Mutating a nanobody against a Pantoea DUF3658 protein

The target is a DUF3658 domain-containing protein from Pantoea, possibly just one domain of it.

Target sequence: MMNFKTSIDIDEATCQEMILKECTHEWTSVTYIVADVMTETLEKYGKMEGDLAIEERLKYLASIGLIEIDDPSQRYGRYNVRLSKAYRTK

Starting nanobody, numbered sequentially along the chain: EVQLAESGGGLVEPGGSLRLSCAASGRTDGIFMMGWGRQAPGKQRELVATISLGGRIWYVDSVKGRFTISRDNAKNTVYLQMNSLKPEDTAVYYCNAYYLLGGGPADESWGQGTQVTVSS

Folding the sequences together gives this model.
């Protein structure tokens, strides 16, 4: 049976760029963003990045003010995200 | 905890078409990606196509332009439309789902498979 890897080694800045590319100024479920980034890593590297690794980078982006989380007390899969108003339009 | 049921396989002539279906059941509310893999005789299983919750699609190069993955409105069923079939597409086709059960890493389920045979 073939196992899909749950993570690959992509650099943090590349993952962060993918996350920012998928986010908009509209509230969107975190799992929507994570799934799209996983698909993009499959496209670019032939393997999917792990979902928790992507969430960690997303929370980092929130910690430095580039992304907003509507309820930071919610566990993974239960919150929405958007680009902060300070983030320049792509 | 997610069960997958494939259907639509069969015997077809080269150049023909088949449409595979996969219905997910069980704890489906956490599914965020579904797709198809295949395993040909003597080869390892390969991922063929994926579709994310947001609709982002990926195909392996060998099927681009010939296969189309889609999802119905309920988002618990995916399809693989296979056109211009070739003998090298002969394989058991497996549905898979990637899903989140809680605060841990995502889990993965695979179906039992449906045989596709392309032969003249």
């Amino acid at each position: 049976m073939m196992n899909f890897k749950t993570s690959i080694d992509i650099d943090e800045a590349t993952c962060q760029e993918m996350i920012l590319k998928e986010c908009t100024h509209e509230w969107t479920s975190v799992t929507y963003i994570v799934a799209d980034v996983m698909t993009e890593t499959l496209e670019k590297y032939g393997k999917m990045e792990g979902d928790l690794a992507i969430e960690e980078r997303l929370k980092y982006l929130a910690s430095i003010g580039l992304i907003e989380i509507d309820d930071p007390s919610q566990r993974y899969g239960r919150y929405n995200v958007r680009l902060s108003k300070a983030y320049r339009t792509k | 905890e997610v069960q997958l049921a494939e259907s639509g396989g069969g015997l077809v002539e080269p150049g023909g078409s088949l449409r595979l279906s996969c219905a997910a059941s069980g704890r489906t509310d956490g599914i965020f990606m579904m797709g198809w893999g295949r395993q040909a005789p003597g080869k390892q299983r390969e991922l063929v196509a994926t579709i994310s919750l947001g609709g982002r699609i990926w195909y392996v190069d060998s099927v681009k332009g010939r296969f189309t993955i889609s999802r119905d409105n309920a988002k618990n069923t995916v399809y693989l439309q296979m056109n211009s079939l070739k003998p090298e597409d002969t394989a058991v086709y497996y549905c898979n789902a990637y899903y989140l059960l809680g605060g841990g890493p995502a889990d993965e389920s695979w179906g039992q498979g449906t045989q596709v045979t392309v032969s003249s």

All structures here are models, and every verdict on whether binding rises, falls or holds is computed, not measured.

Q: What do Y98H and E108I do to the starting design? Both lie in the nanobody's CDR3, where Y98 rests against target M48 and E108 against target F4.

A: Computed binding stays about the same, so the starting sequence remains the working design. H98 keeps the contact with M48 and adds target K5, while I108 finds no lasting partner. Another ring can apparently stand in at 98, and the contact from 108 seems dispensable.

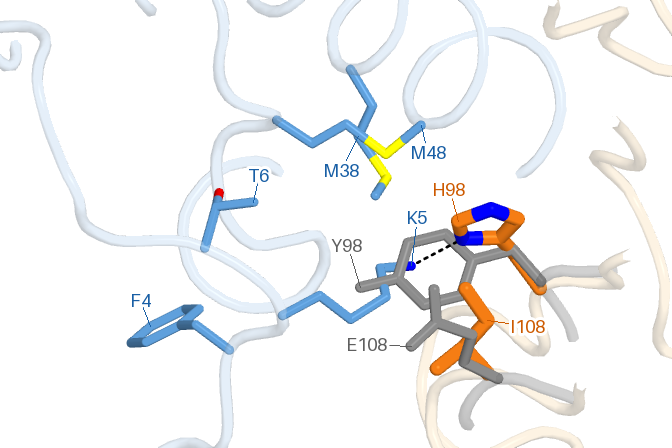
Y98H and E108I near target F4, K5 and M48, with old side chains in gray, new ones in orange and target residues in blue. Throughout, dashed lines are the polar contacts of just the one model drawn; a bond that most other predictions lack is treated as absent in the text.

Q: How does W58L fare with P105K? W58 in CDR2 lies against target L42 and E43, and P105 in CDR3 touches target L52.

A: This variant is predicted to bind far worse and is dropped. The model cannot place it reliably on the target. Losing a broad aromatic surface could be responsible, as could putting a charge beside a leucine.

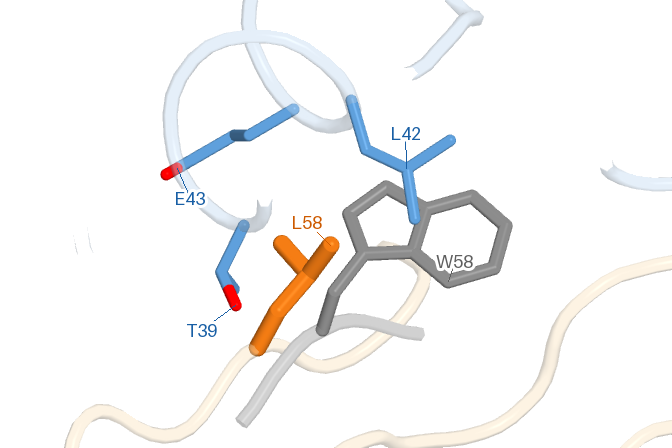
W58L beside target T39, L42 and E43.

Q: What about R56H alone? This CDR2 arginine forms salt bridges with target E22 and E43, lies along D36, T39 and E40, and sits near the like charge of K21.

A: Computed binding goes down, and R56 stays. No trustworthy binding arrangement emerges. Histidine is shorter and mostly uncharged, so it probably cannot serve this spread of acidic side chains as arginine does.

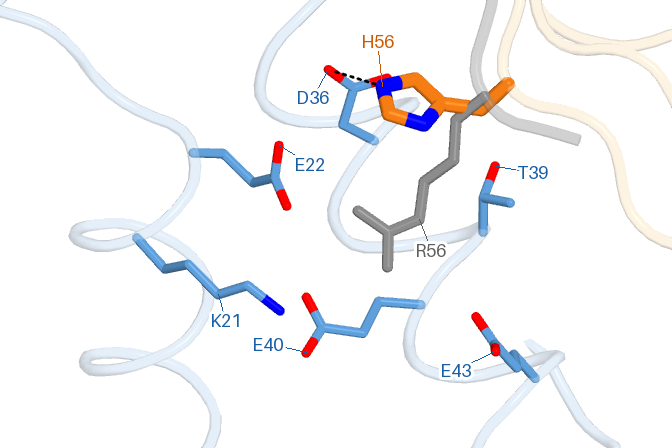
R56H among target K21, E22, D36, T39, E40 and E43.

Q: What follows from F32L and G103D? F32 in CDR1 presses on target A35 and M38, while G103 in CDR3 has no regular partner.

A: The pair is predicted to bind better and enters the working design. D103 forms a salt bridge with target R75. L32 now touches target T31, as does nanobody L53, and nanobody M33 leaves target A35. The new charge pair is a plausible source of the gain, though the smaller residue at 32 may also fit better.

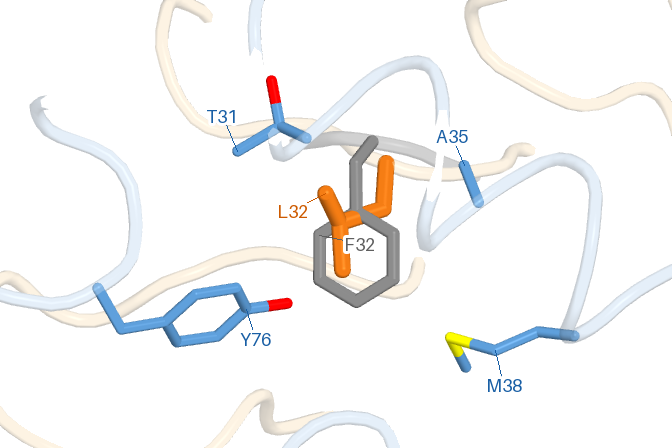
F32L with target T31, A35, M38 and Y76.

Q: How do T50S and I57V, each removing one carbon from CDR2, affect binding? T50 only grazes target T39 and L42, and I57 grazes T39 and E43.

A: Computed binding falls, so neither is kept. S50 brushes target F4 and L42, and V57 brushes only T39. Such faint contacts do not explain the loss; the original branched side chains may help hold CDR2 in shape.

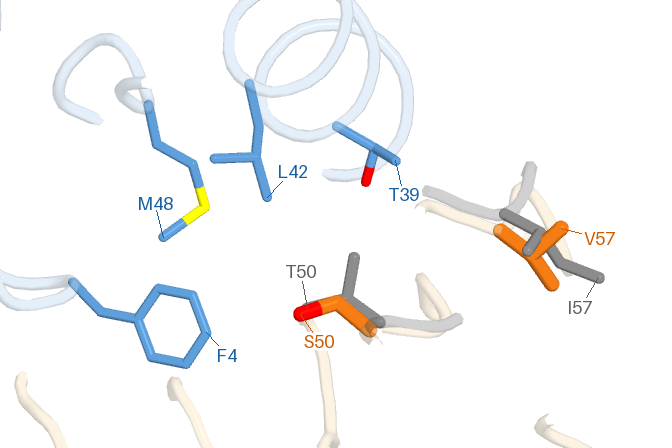
T50S and I57V near target F4, T39, L42 and M48.

Q: What does M33I do? In the working design, M33 of CDR1 sits against two target methionines, M38 and M48.

A: Computed binding goes up, and I33 is carried forward. It touches the same two methionines, so no new partner accounts for the gain. Isoleucine is stiffer and branches close to the backbone, which may suit this nonpolar patch.

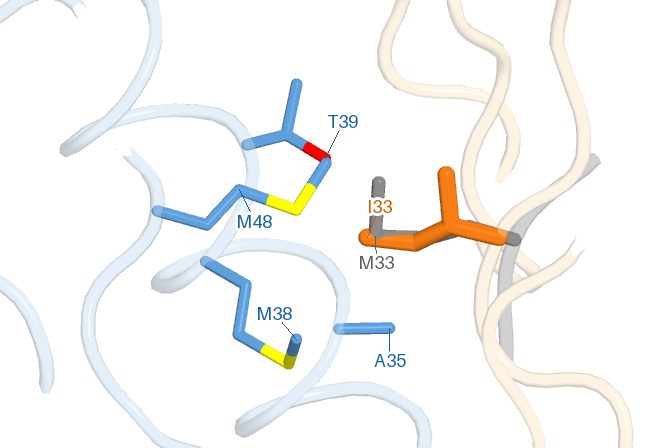
M33I facing target A35, M38, T39 and M48.

Q: What happens with G54L and R56N in CDR2? G54 lightly touches target Y32 and D36, and R56 bridges to target E22 and E43.

A: The variant is predicted to bind worse and is set aside. L54 settles against Y32 and D36, but N56 keeps only target T39. Nanobody I33 gains target A35 and nanobody K64 pairs with E43, while nanobody L53 leaves target T31. As with histidine, losing the long, positive side chain at 56 probably costs more than the additions return.

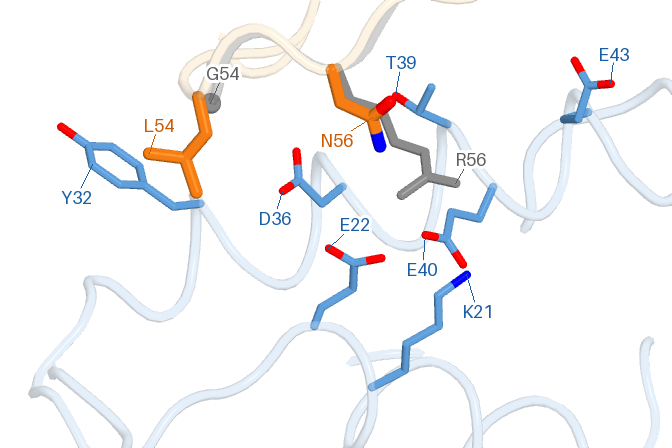
R56N and G54L with target E22, Y32, D36, T39, E40 and E43.

Q: How does I33N combine with S52Y? I33 contacts target M38 and M48, while S52 in CDR2 sits against target A35 and hydrogen-bonds to D36.

A: Computed binding drops sharply, and both are discarded. The model finds no convincing way to dock the variant. Asparagine brings a polar amide to a greasy patch, and tyrosine may be too large for the space serine occupies. Either could be the cause.

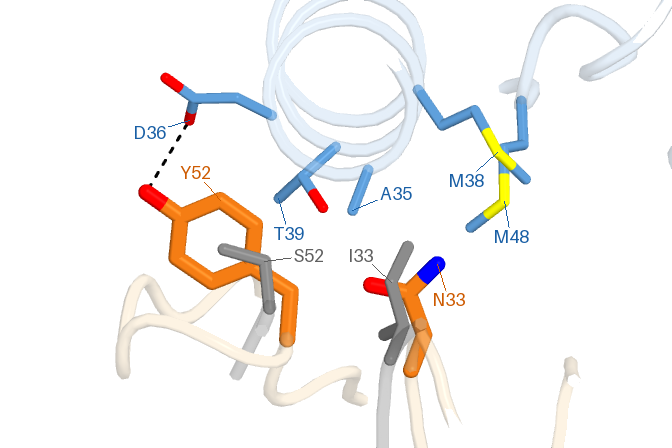
S52Y and I33N near target A35, D36, M38 and M48.

Q: What about Y98G and D107G in CDR3? Y98 now lies against target M2, F4 and M48, whereas D107 makes no consistent contact.

A: Predicted binding is much worse, leaving the working design unchanged. Both glycines merely skim F4. Nanobody L47 and N96 pick up target M1 and M2, but P105 loses target L52 and A106 loses its backbone hydrogen bond to target D51. Unlike histidine, glycine leaves no ring at 98, and two extra glycines may also loosen the loop.

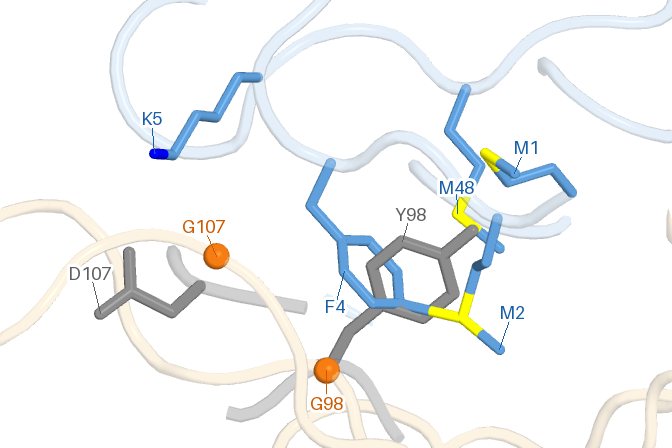
Y98G and D107G beside target M1, M2, F4 and M48.

Q: What is the effect of G104I? This CDR3 glycine makes only glancing contact with target D51 and L52.

A: Computed binding goes down, so the glycine stays. I104 has no stable partner, and neighbouring D103 no longer nestles against target R75. The loop may need glycine's backbone freedom to position the residues on either side.

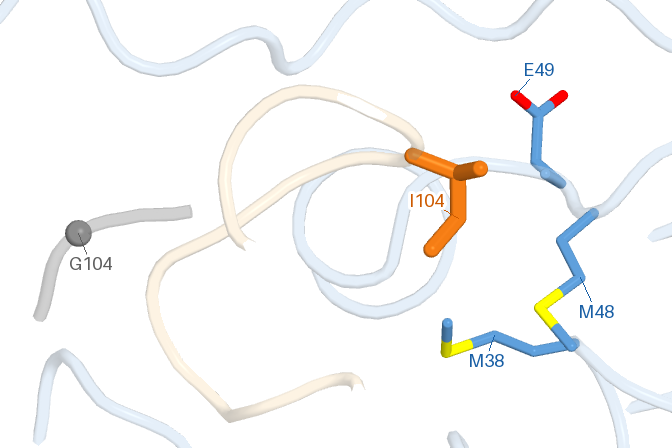
G104I near target M38, M48 and E49, with the old nanobody laid onto the new pose.

Q: How do R56I and A106S fare? R56 spans the target's acidic patch, and A106 in CDR3 touches target D51 and hydrogen-bonds to it through the backbone.

A: They are predicted to bind far worse and are not kept. I56 touches target D36 and T39 but cannot form salt bridges, and S106 only brushes target K5 and D51. Nanobody L32 and G54 gain contacts, while L47 loses target L42 and Y98 loses target M48. The missing charge at 56 again looks costly, and the lost backbone bond may add to it.

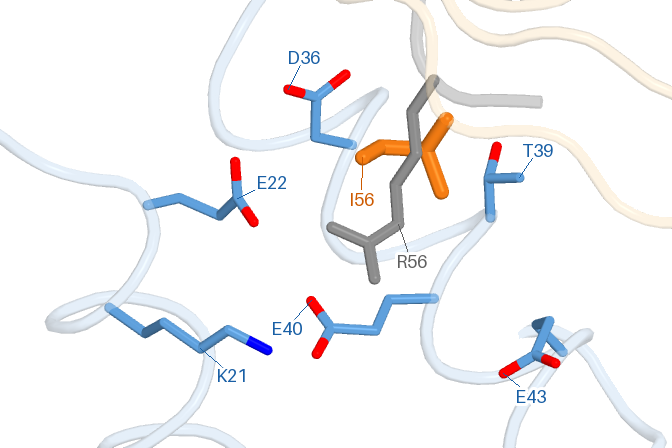
R56I among target E22, D36, T39, E40 and E43.

Q: What do L53I and W58Y do in CDR2? L53 lies on target T31 and Y32, and W58 on target L42 and E43.

A: Computed binding rises, and both join the working design. Each new residue keeps its predecessor's partners. Nanobody R56 adds a salt bridge to target E40, and P105 reaches target N3 and F4, although Y98 leaves F4. Tyrosine preserves the aromatic face that leucine lacked at 58, and the pair may let the nanobody sit more snugly. Their separate contributions are unknown.

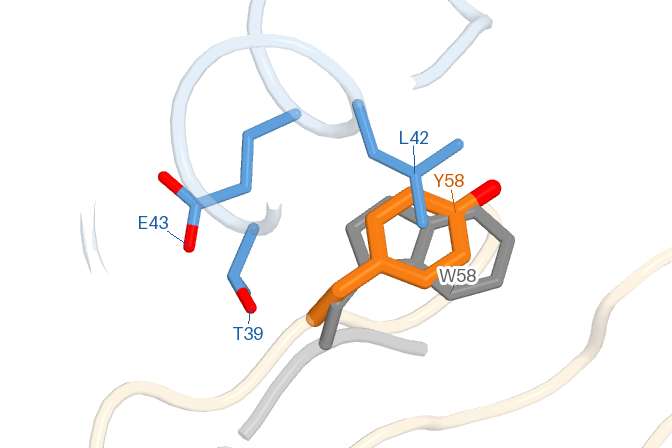
W58Y against target T39, L42 and E43.

Q: What comes of S52F with G54V? S52 touches target A35 and hydrogen-bonds to D36, while G54 skims target Y32 and D36.

A: Computed binding falls steeply, and the pair is dropped. F52 lies on A35 and T39 without the hydrogen bond, and V54 hardly reaches Y32. The nanobody shifts: R56 trades its bridge to target E40 for one to D36, and L100 moves from target Y76 to A35. As with S52Y, a large ring probably crowds this spot, though valine may contribute.

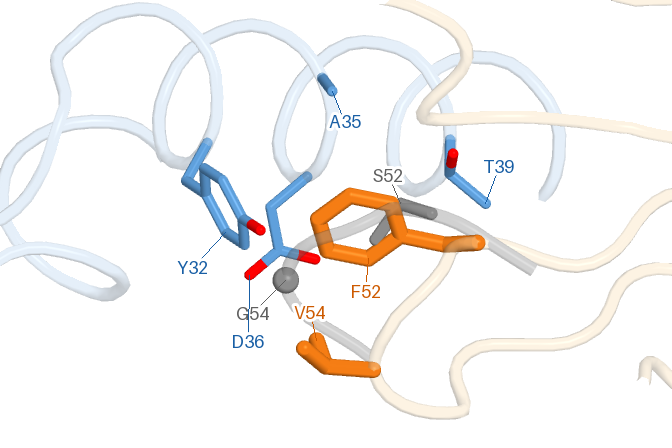
S52F and G54V beside target Y32, A35, D36 and T39.

Q: How about G55K and A106H? G55 in CDR2 is in faint contact with target D36, and the backbone of A106 hydrogen-bonds to target D51.

A: This variant is predicted to bind worse and is not adopted. K55 forms no salt bridge with D36, and H106 gives up the D51 bond, only brushing target F4. Nanobody Y98 swaps target M48 for F4, D103 loses its bridge to target R75, and P105 leaves target N3. A larger residue at 106 may displace CDR3, with little return from the lysine.

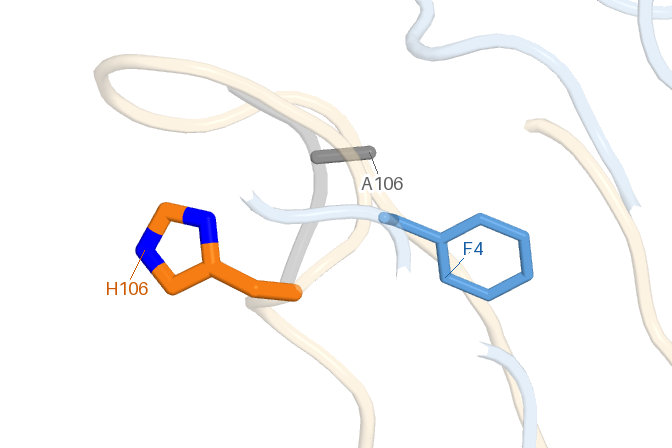
A106H near target F4, with the old nanobody laid onto the new pose.

Q: What happens with I33L and D103G? I33 currently touches target A35, M38 and M48, and D103 pairs with target R75.

A: Computed binding declines, so I33 and D103 remain. L33 keeps both methionines but loses A35, G103 has no steady partner, and nanobody P105 leaves target N3. The result fits a useful salt bridge at 103 and a preference for isoleucine's shape at 33, without separating the two.

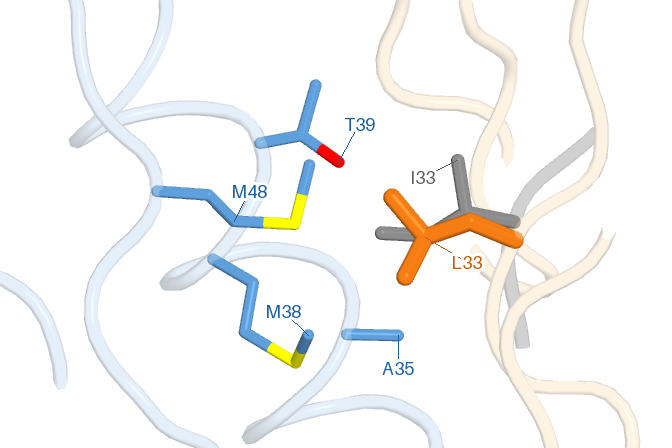
I33L facing target A35, M38, T39 and M48.

Q: What does P105Y do alone? The proline rests on target N3, F4 and L52.

A: It is predicted to bind worse, and proline stays. Y105 retains only L52. Nanobody Y98 and E108 take up F4, but the salt bridges from R56 to target E40 and from D103 to target R75 disappear, as does the bond from A106 to target D51. Proline's rigid ring probably sets the loop shape that supports its neighbours' contacts.

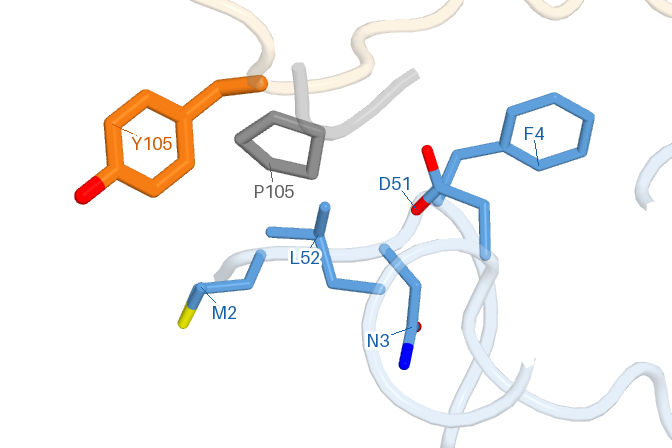
P105Y with target N3, F4, D51 and L52.

Q: How do S52G and Y58R fare together? S52 contacts target A35 and D36, and Y58 covers target L42 and E43.

A: Computed binding goes down, and neither is retained. G52 loses both partners. R58 bridges to target E40 and E43 but leaves L42 and approaches the positive K21. Nanobody I33, L47 and T50 gain contacts, while R56 loses touch with target D36 and T39. A second arginine may compete with the first, and losing the serine's hydrogen bond could also matter.

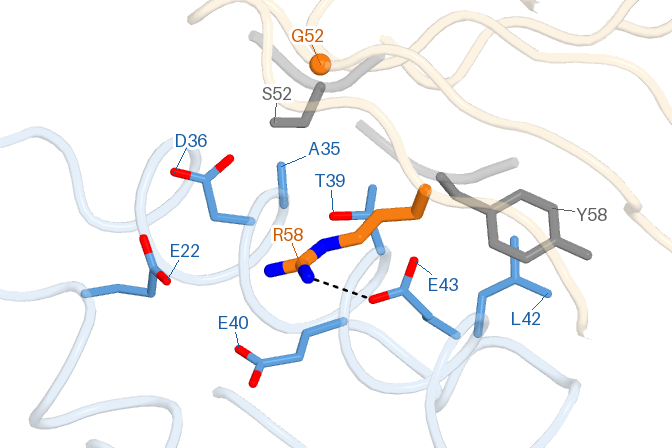
Y58R and S52G near target A35, D36, E40, L42 and E43.

The best design overall carries F32L, M33I, L53I, W58Y and G103D. It is predicted to bind far better than the starting nanobody, and its interface is modelled with confidence.

Final sequence: EVQLAESGGGLVEPGGSLRLSCAASGRTDGILIMGWGRQAPGKQRELVATISIGGRIYYVDSVKGRFTISRDNAKNTVYLQMNSLKPEDTAVYYCNAYYLLGDGPADESWGQGTQVTVSS

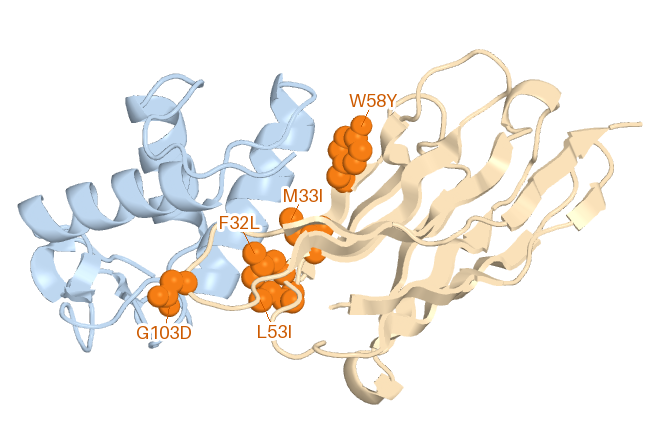
The whole final complex, with the target in pale blue, the nanobody in pale orange and side chains that differ from the start as orange spheres.

What does this target want from a binder? On its helical face, the predictions favor a long, positive side chain at nanobody position 56, where arginine reaches target E22, E40 and E43. They also favor a small hydrogen-bonding residue at 52 for target D36, and an aromatic ring at 58 over target L42 and E43. Nonpolar residues complete this face: isoleucine at 33 against target A35, M38 and M48, with leucine at 32 and isoleucine at 53 around target T31.

In CDR3, the predictions favor a ring at 98 beside target M48 and an aspartate at 103 facing target R75. Glycine, proline and alanine at 104 to 106 appear to shape the loop so that it meets target N3, F4 and L52 and offers a backbone hydrogen bond to D51.

They argue against replacing R56, putting a large side chain at 104 or exchanging P105. With less certainty, because these mutations come in pairs, they also disfavor bulk at 52, 54, 55 or 106, a polar residue at 33, trimming 50 or 57, and removing the rings at 58 and 98.